Side chain choices for a nanobody against a MarR-type protein

A lone tryptophan was the only aromatic residue at the site on this target, an HTH MarR-type domain-containing protein from Cellvibrionales. It lay on a strand beside a short loop, while most of the remaining site was helical and mixed hydrophobic side chains with charged ones, many of them acidic. The binder was a nanobody (VHH) of 124 residues, and numbering here runs sequentially along each chain, not by an antibody scheme.

Target sequence: MNKPVAEESGSAQSLMGIPTAVDLLPYLMNRLTSKINRMWLLELRPHGLTIPRWQVLSILKVMDGCRIGELAEMAGSEQAVLSRVVDQMQRDGLIERRPAAEDSRATEVWITPSGDSLYQQLLPQAARHVDRLVRAFDDGEASQMAQSLEKMLDDIAGQ

Starting nanobody: QVQLVESGGGLVQAGGSLRLSCAASERISSFPAMGWFRQAPGKEREFVAAITKNGRYTDYADSVKGRFTISRDNNKNTISLQMNSLKPEDTAVYYCAASYSPFGIDDPNLYLHWGQGTQVTVSS

Predicted complex (target, then binder):
């Protein structure tokens, strides 16, 4: 019979050897991300978009003209991988590359009117996608979860 | 620990101007977004203005659009808020804040680092 784990200090494990909810965080986060991405990709594919392409559009809407390395960092992607995504999006007319004025080896990435129009077209679907993710939570719970995730990202970045 | 320190608050007559400044203990280029929030007595903290790292995206609360201007100076390692045409309802403690997210820059819950605040009082 499986029994819930008792509350423990920061170093303790369950006396019964059953993982606590905290011990399951990496598993839960990975499983959740997989389900979220599958759901979102179904909305994106009819528009010729993938998760990485949507991420690029989203970042450029708030940081147009950013360096390709900066774009990769914010997307959580290796620069080589992101560079291939940018190549594809440029061929499709969604973004354009420009060499940076101060360093021709540095590449800036800019959203095009077509990329912007596509982004705007999908905003309602993006909003519904977020609603589905947080529907089980009250306002306070959803806000606290966002804060907790940002705390983890901040702490990991400082390591 | 990131430290944010506001300055430039004070007492001003309605219609006047103030410029707030926020200094950071780390490079502000480390934060995808920085912003200003305010809290009047008995009210919740509310969004005023925010700016992303490269300065290409800004957002303003409707109540301050056209009157307030946020700016970012990476050389001085500061963000600033120019407040013009001040009204008594702008009276509040103003807080500088920083976030590791370039998204949702009007949501105080996504800001992890906060200054101590500076009082702005606008007399009628």
């Amino acid at each position: 019979m499986n029994k819930p784990v008792a509350e423990e200090s920061g170093s303790a494990q369950s006396l019964m050897g059953i993982p606590t909810a905290v011990d399951l965080l990496p598993y839960l986060m990975n499983r959740l991300t997989s389900k979220i991405n599958r759901m979102w990709l179904l909305e994106l594919r009819p528009h010729g978009l993938t998760i990485p392409r949507w991420q690029v559009l989203s970042i450029l809407k708030v940081m147009d003209g950013c360096r390709i390395g900066e774009l990769a960092e914010m997307a959580g992607s290796e620069q080589a991988v992101l560079s291939r995504v940018v190549d594809q999006m440029q061929r499709d007319g969604l973004i354009e590359r420009r060499p940076a004025a101060e360093d021709s080896r540095a590449t800036e990435v800019w959203i095009t009117p077509s990329g912007d129009s596509l982004y705007q077209q999908l905003l309602p679907q993006a909003a519904r996608h977020v609603d589905r993710l947080v529907r089980a939570f009250d306002d306070g719970e959803a806000s606290q979860m966002a804060q907790s995730l940002e705390k983890m990202l901040d702490d990991i970045a400082g390591q | 620990q990131v430290q944010l320190v506001e300055s430039g608050g004070g007492l001003v007559q309605a219609g006047g101007s103030l410029r707030l400044s926020c200094a950071a203990s780390e490079r502000i280029s480390s934060f995808p977004a920085m912003g200003w929030f305010r809290q009047a007595p008995g009210k919740e903290r509310e969004f005023v203005a925010a700016i992303t790292k490269n300065g290409r995206y800004t957002d303003y609360a409707d109540s301050v659009k056209g009157r307030f201007t946020i700016s970012r100076d990476n050389n001085k390692n500061t963000i600033s808020l120019q407040m013009n045409s001040l009204k008594p309802e702008d009276t509040a403690v103003y807080y500088c804040a920083a976030s590791y997210s370039p998204f949702g820059i009007d949501d105080p819950n996504l800001y992890l680092h906060w200054g101590q605040g500076t009082q702005v009082t606008v007399s009628s």

All structures and binding effects described here were computed, and none was measured.

At the start, the nanobody's CDR2 lay along target residues V62 to D64 and reached the target's tryptophan, W110. CDR3 covered a hydrophobic patch around target I59 and V62, as well as the helix bearing target E150 and D154. Each candidate made one edit to the reference, meaning the best design up to that point, and was compared with it.

The first candidate, Y100R in CDR3, was flagged for a large predicted gain in affinity. The tyrosine had packed against target D154 and hydrogen-bonded to it. Arginine kept the packing, formed a salt bridge with D154 and reached target A157, while binder H113 picked up its own hydrogen bond to D154. A positive charge probably suited this carboxylate better than a neutral hydroxyl did. The edit entered the reference.

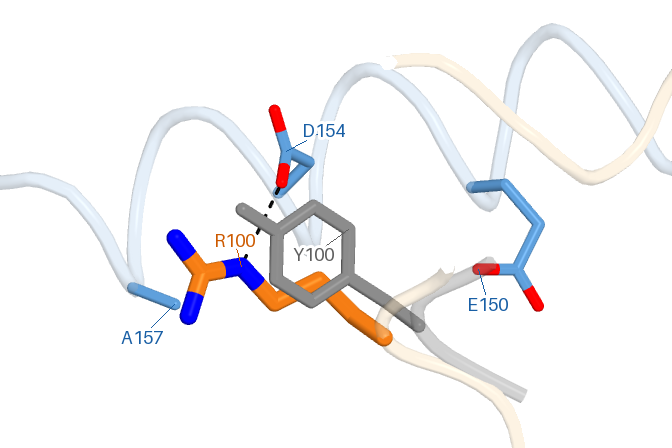
Y100R beside target E150, D154 and A157, with the old side chain in gray, the new one in orange and target residues in blue. In every panel, a dashed line is a polar contact in that particular model; a bond that most other predictions lack is treated as absent in the text.

N54Q in CDR2 yielded a binder predicted to grip the target less firmly than the reference. The asparagine had packed on target M63 and made hydrogen bonds to the backbone of M63 and D64. Glutamine only grazed target D64, G65, C66 and E70. Backbone partners leave little room for adjustment, so one extra methylene probably carried the amide out of register. Asparagine stayed.

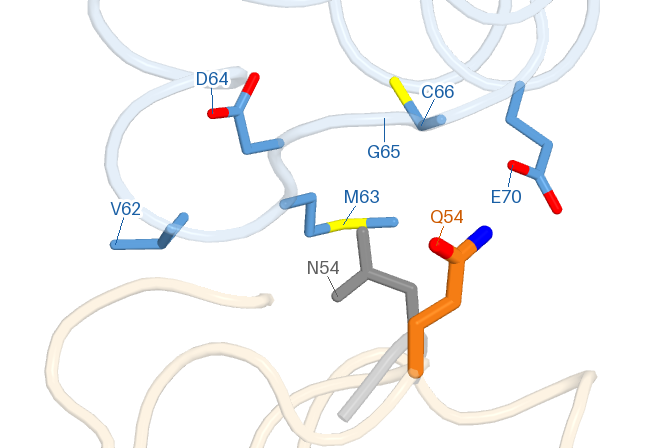
N54Q with target residues V62 to C66 and E70.

The R100F edit seemed to hurt predicted binding badly. Phenylalanine still rested against target D154, but the salt bridge and the contact with target A157 were gone. Taken with the original tyrosine, this suggested that covering the aspartate with a ring was a poor substitute for pairing with its charge. Arginine was retained.

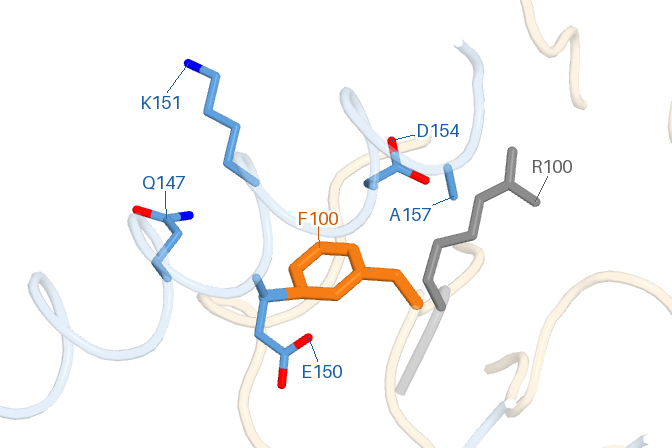
R100F with target Q147, E150, K151, D154 and A157.

For P32Y in CDR1, the prediction flagged a gain in affinity. Proline had hardly reached target M63, whereas tyrosine packed against target M63, E73 and M74 and formed a hydrogen bond with E73. A ring tipped with a hydroxyl plausibly served both the methionines and the glutamate. Although binder R100 lost touch with target A157, and binder P102 with target M63, the edit was carried forward.

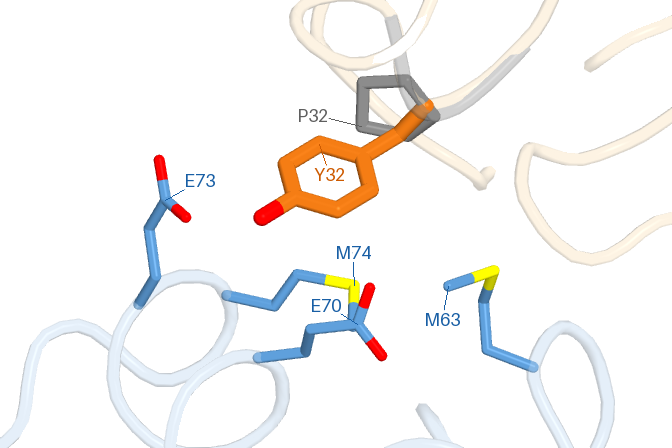
P32Y among target M63, E70, E73 and M74.

K53I in CDR2 gave a binder expected to hold the target far less firmly. The lysine had lain against target M63 and formed a salt bridge with target E70. The isoleucine variant could not be placed on the target reliably, so its contacts were unknown. Losing the charge was a likely cause, since isoleucine can pack against a methionine but cannot pair with a glutamate. Lysine stayed.

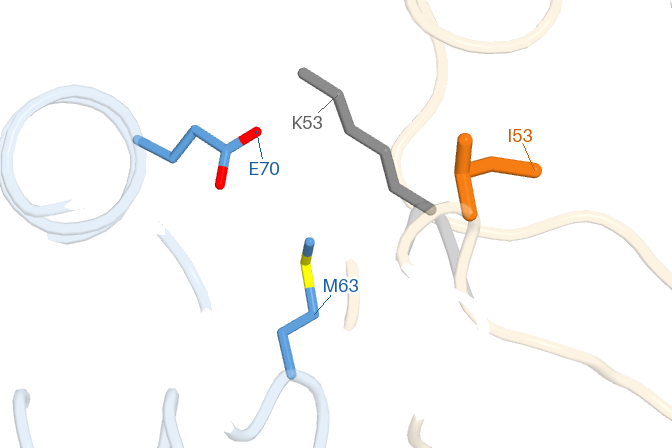
K53I near target M63 and E70.

The S101T edit in CDR3 appeared to do essentially nothing to predicted binding. Serine had only brushed target E150 in the reference, and threonine packed against it. A little more contact with a charged side chain was apparently worth little by itself, and the reference kept its serine.

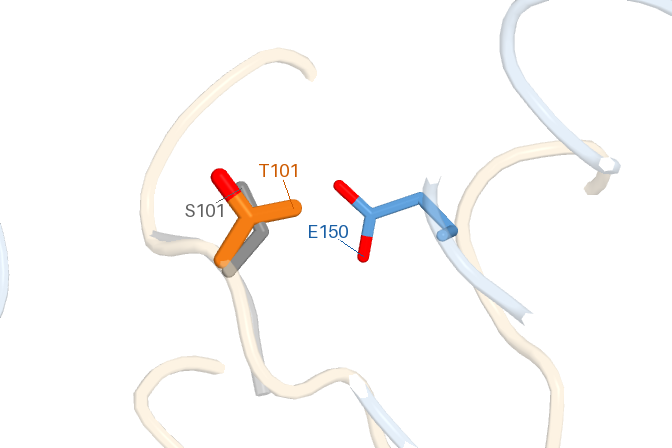
S101T next to target E150.

R56K in CDR2 was flagged for a predicted loss of affinity. In the reference model, the arginine hydrogen-bonded to the backbone of target D64 and G65, formed a salt bridge with target E108 and packed on target W110. Lysine preserved the last two interactions but lost the backbone bonds, and binder Y32 no longer packed on target M63 or E73. Charge alone seemed insufficient where arginine's broad guanidinium group could donate several hydrogen bonds. The edit was dropped.

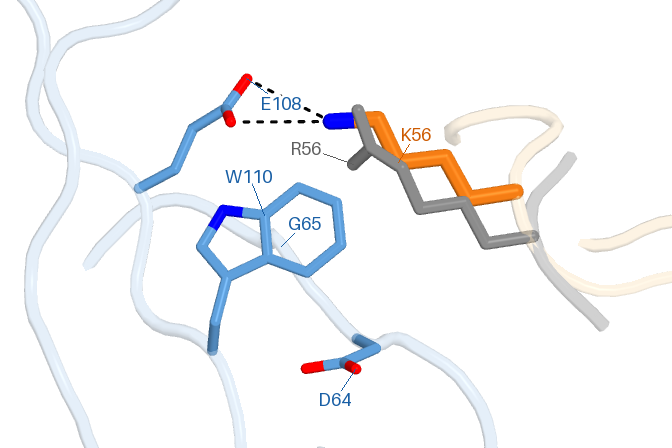
R56K with target D64, G65, E108 and W110.

R56W produced a binder with a much weaker modelled grip than the reference. The new tryptophan lay against target M63 and D64, giving up the arginine's backbone bonds, its salt bridge and its contact with target W110. Binder Y32 also stopped packing on target E73. Hydrophobic bulk apparently could not replace the polar interactions, and arginine remained.

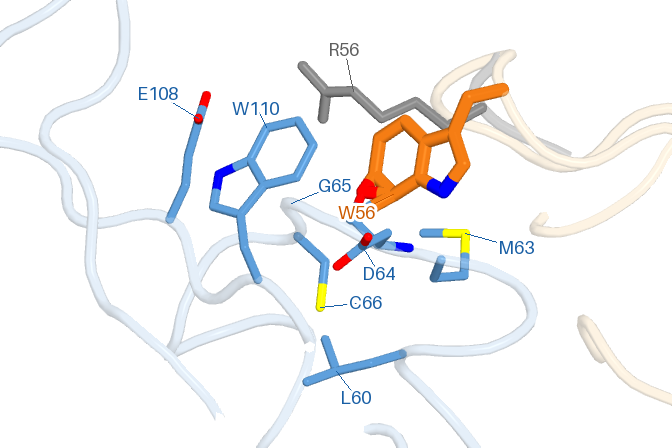
R56W with target L60, M63 to C66, E108 and W110.

The N109D edit in CDR3 seemed to harm predicted binding. Asparagine had made a hydrogen bond to target S143. Aspartate kept that bond and added packing and hydrogen bonds with target Q147, so the contacts did not explain the loss. One possibility was the cost of bringing a negative charge toward a helix that already carried target E150 and D154. The edit was not kept.

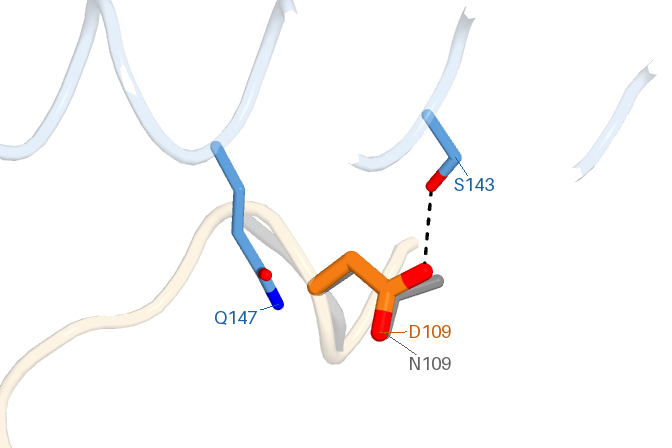
N109D beside target S143 and Q147.

On L110E in CDR3, the flag was a large expected loss of affinity. The binder's leucine had packed against target A146, and with glutamate no trustworthy pose emerged. A carboxylate would be a poor partner for alanine and might have been repelled by target E150 nearby, though no reliable structure was available to support either idea. Leucine stayed.

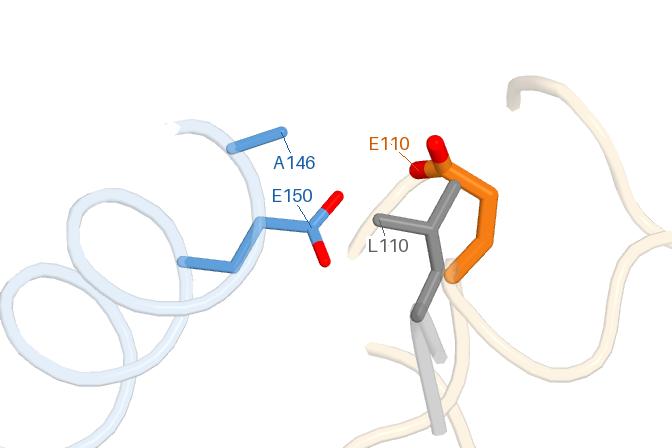
L110E near target A146 and E150.

Y32A yielded a binder predicted to hold on less tightly than the reference. Alanine made only glancing contact with target M63 and M74, and both the packing and the hydrogen bond at target E73 disappeared. Binder P102 regained its contact with target M63, but this did not make up the difference. As with the original proline, the side chain was probably too short to fill the space. Tyrosine was retained.

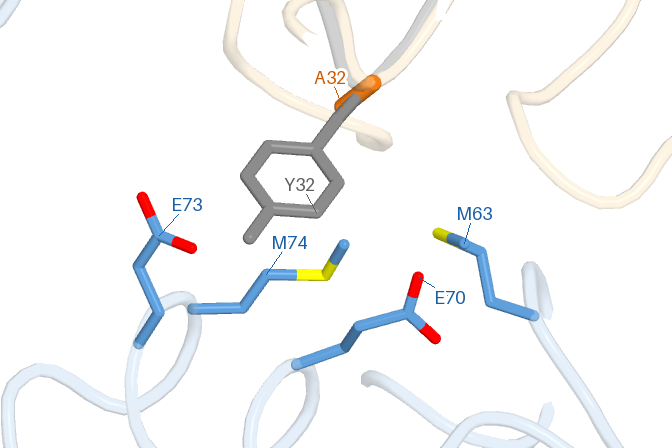
Y32A among target M63, E70, E73 and M74.

The R56Y edit appeared to do severe harm to modelled binding. Tyrosine packed on target D64, G65 and W110, but made neither the backbone hydrogen bonds nor the salt bridge to target E108. Binder Y32 again lost its packing on target E73. Both aromatic replacements had fared worse than lysine did, which suggested that charge and backbone bonding each contributed here. Arginine stayed in place.

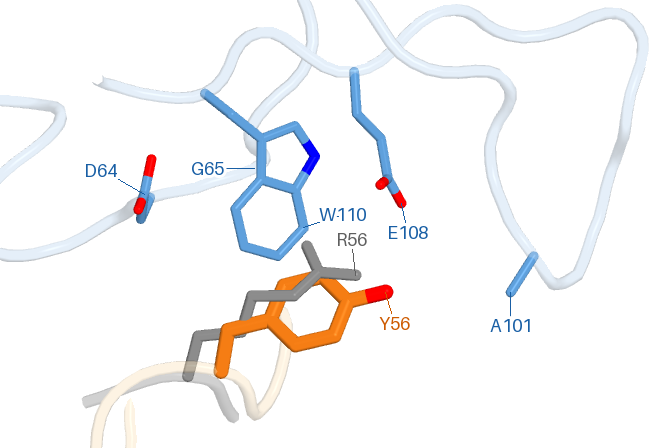
R56Y with target D64, G65, A101, E108 and W110.

N109G was flagged for a predicted rise in affinity. Glycine gave up the hydrogen bond to target S143 and scarcely met target Q147. The new contacts arose elsewhere: binder Y32 packed on target E70, binder R100 on target A157 and binder L110 on target Q147. Removing the side chain, or freeing the backbone, may have let the nanobody settle more closely. That would also fit the aspartate variant, whose extra contacts had brought no benefit. Glycine joined the reference.

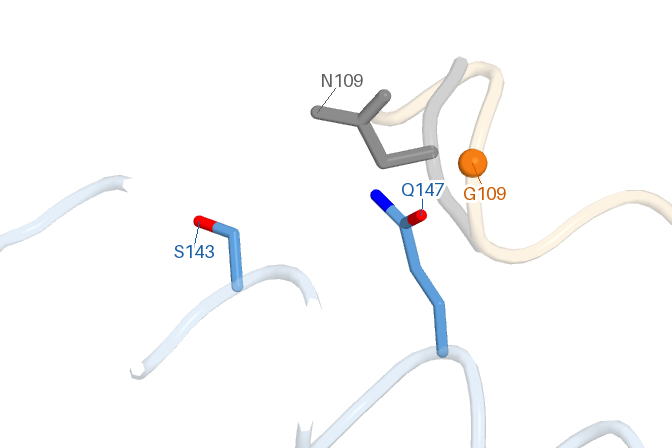
N109G beside target S143 and Q147.

L110K gave a binder expected to grip far more weakly. The leucine had by now been packing on target Q147 and E150, whereas lysine found no lasting contact, even with that glutamate close by. Binder Y32 lost target E70 and binder R100 lost target A157, while binder R56 and P102 gained contacts with the target's loop. Since both charges had fared badly, this position seemed to need nonpolar packing against the helix. The edit was discarded.

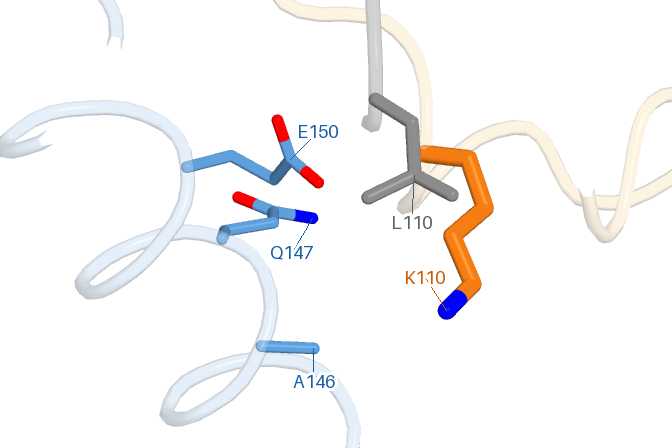
L110K near target A146, Q147 and E150.

The D107Q edit in CDR3 seemed to hurt predicted binding greatly. Aspartate had only skimmed target Q147, and glutamine made no stable contact, so the local contacts could not account for the loss. Farther away, binder Y32 lost its interactions with target E70 and E73, and binder E26 came near the like charge of target D154. New salt bridges from binder K53 to target E73 and from binder R56 to target E108 did not compensate. The aspartate may have helped to hold CDR3 in shape, and it was kept.

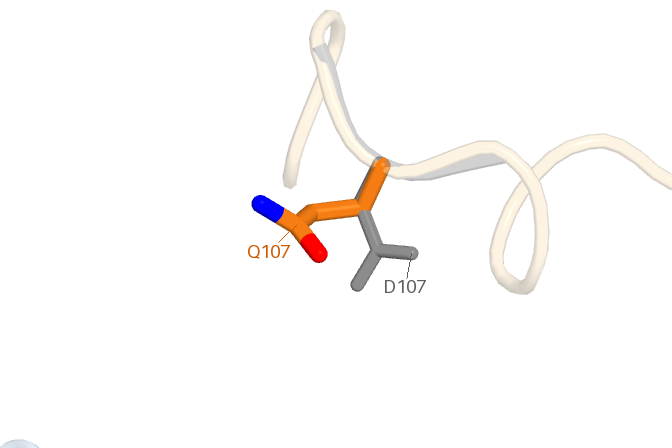
D107Q, with the old binder laid onto the new pose and no target residue close enough to be drawn.

For S30R in CDR1, the prediction flagged no real change in affinity. Serine had sat at the very edge of contact with target E73, and arginine formed no consistent interaction with the target. Placing a positive charge in the vicinity of a glutamate was evidently not enough to make a salt bridge. The reference was unchanged.

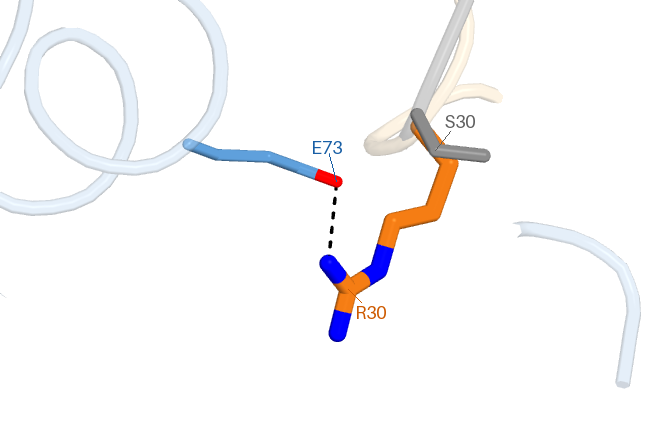
S30R near target E73.

S101N yielded a binder predicted to grip the target more firmly than the reference. Where serine had made only faint contact with target E150, asparagine both packed against it and formed a hydrogen bond. Threonine had supplied packing alone without benefit, so the gain probably came from an amide able to reach the carboxylate. The edit was carried forward.

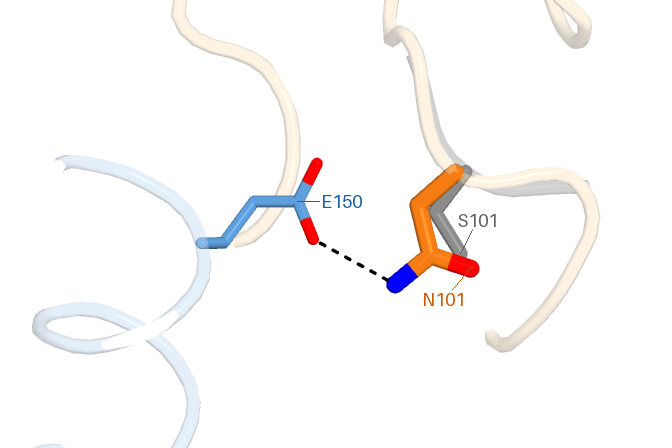
S101N next to target E150.

This candidate was the best overall, combining P32Y, Y100R, S101N and N109G. It was predicted to bind far better than the starting nanobody, and its interface was modelled with confidence.

Final nanobody: QVQLVESGGGLVQAGGSLRLSCAASERISSFYAMGWFRQAPGKEREFVAAITKNGRYTDYADSVKGRFTISRDNNKNTISLQMNSLKPEDTAVYYCAASRNPFGIDDPGLYLHWGQGTQVTVSS

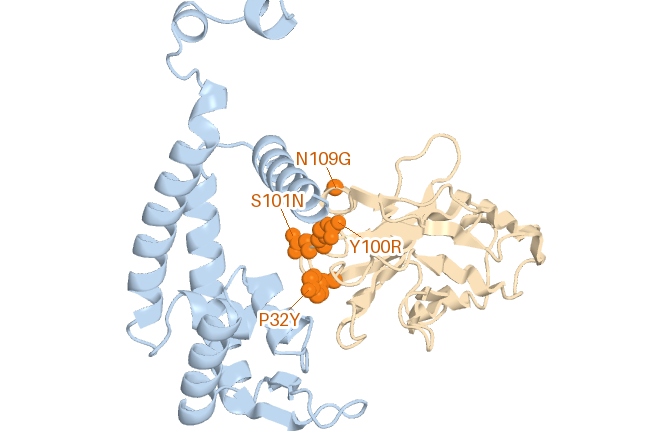
The whole final complex, with the target in pale blue, the binder in pale orange and the side chains that differ from the start as orange spheres.

The predictions favored well-placed partners for the target's acidic residues: arginine at binder position 100 for D154, asparagine at 101 for E150 and lysine at 53 for E70. Tyrosine at binder position 32 suited the mixed surface of target M63, E73 and M74. Along the target's loop, the preference was for a short amide at binder position 54 and arginine at 56, both bonding to backbone. Within CDR3, it was for leucine at 110 against the target helix, glycine at 109 and aspartate at 107, the last two probably acting indirectly. Binder T52, Y57, P102 and F103 gathered around target V62, and binder L112 and H113 met target D154, but these were never edited and their preferences remained untested.

The predictions argued against replacing the binder's salt-bridging residues with aromatic or aliphatic ones, lengthening the amide at 54, shrinking the ring at 32, adding a negative charge at 109 or placing either charge at 110. Across the site, they favored side chains whose length and chemistry matched a particular target partner over those that merely added contact.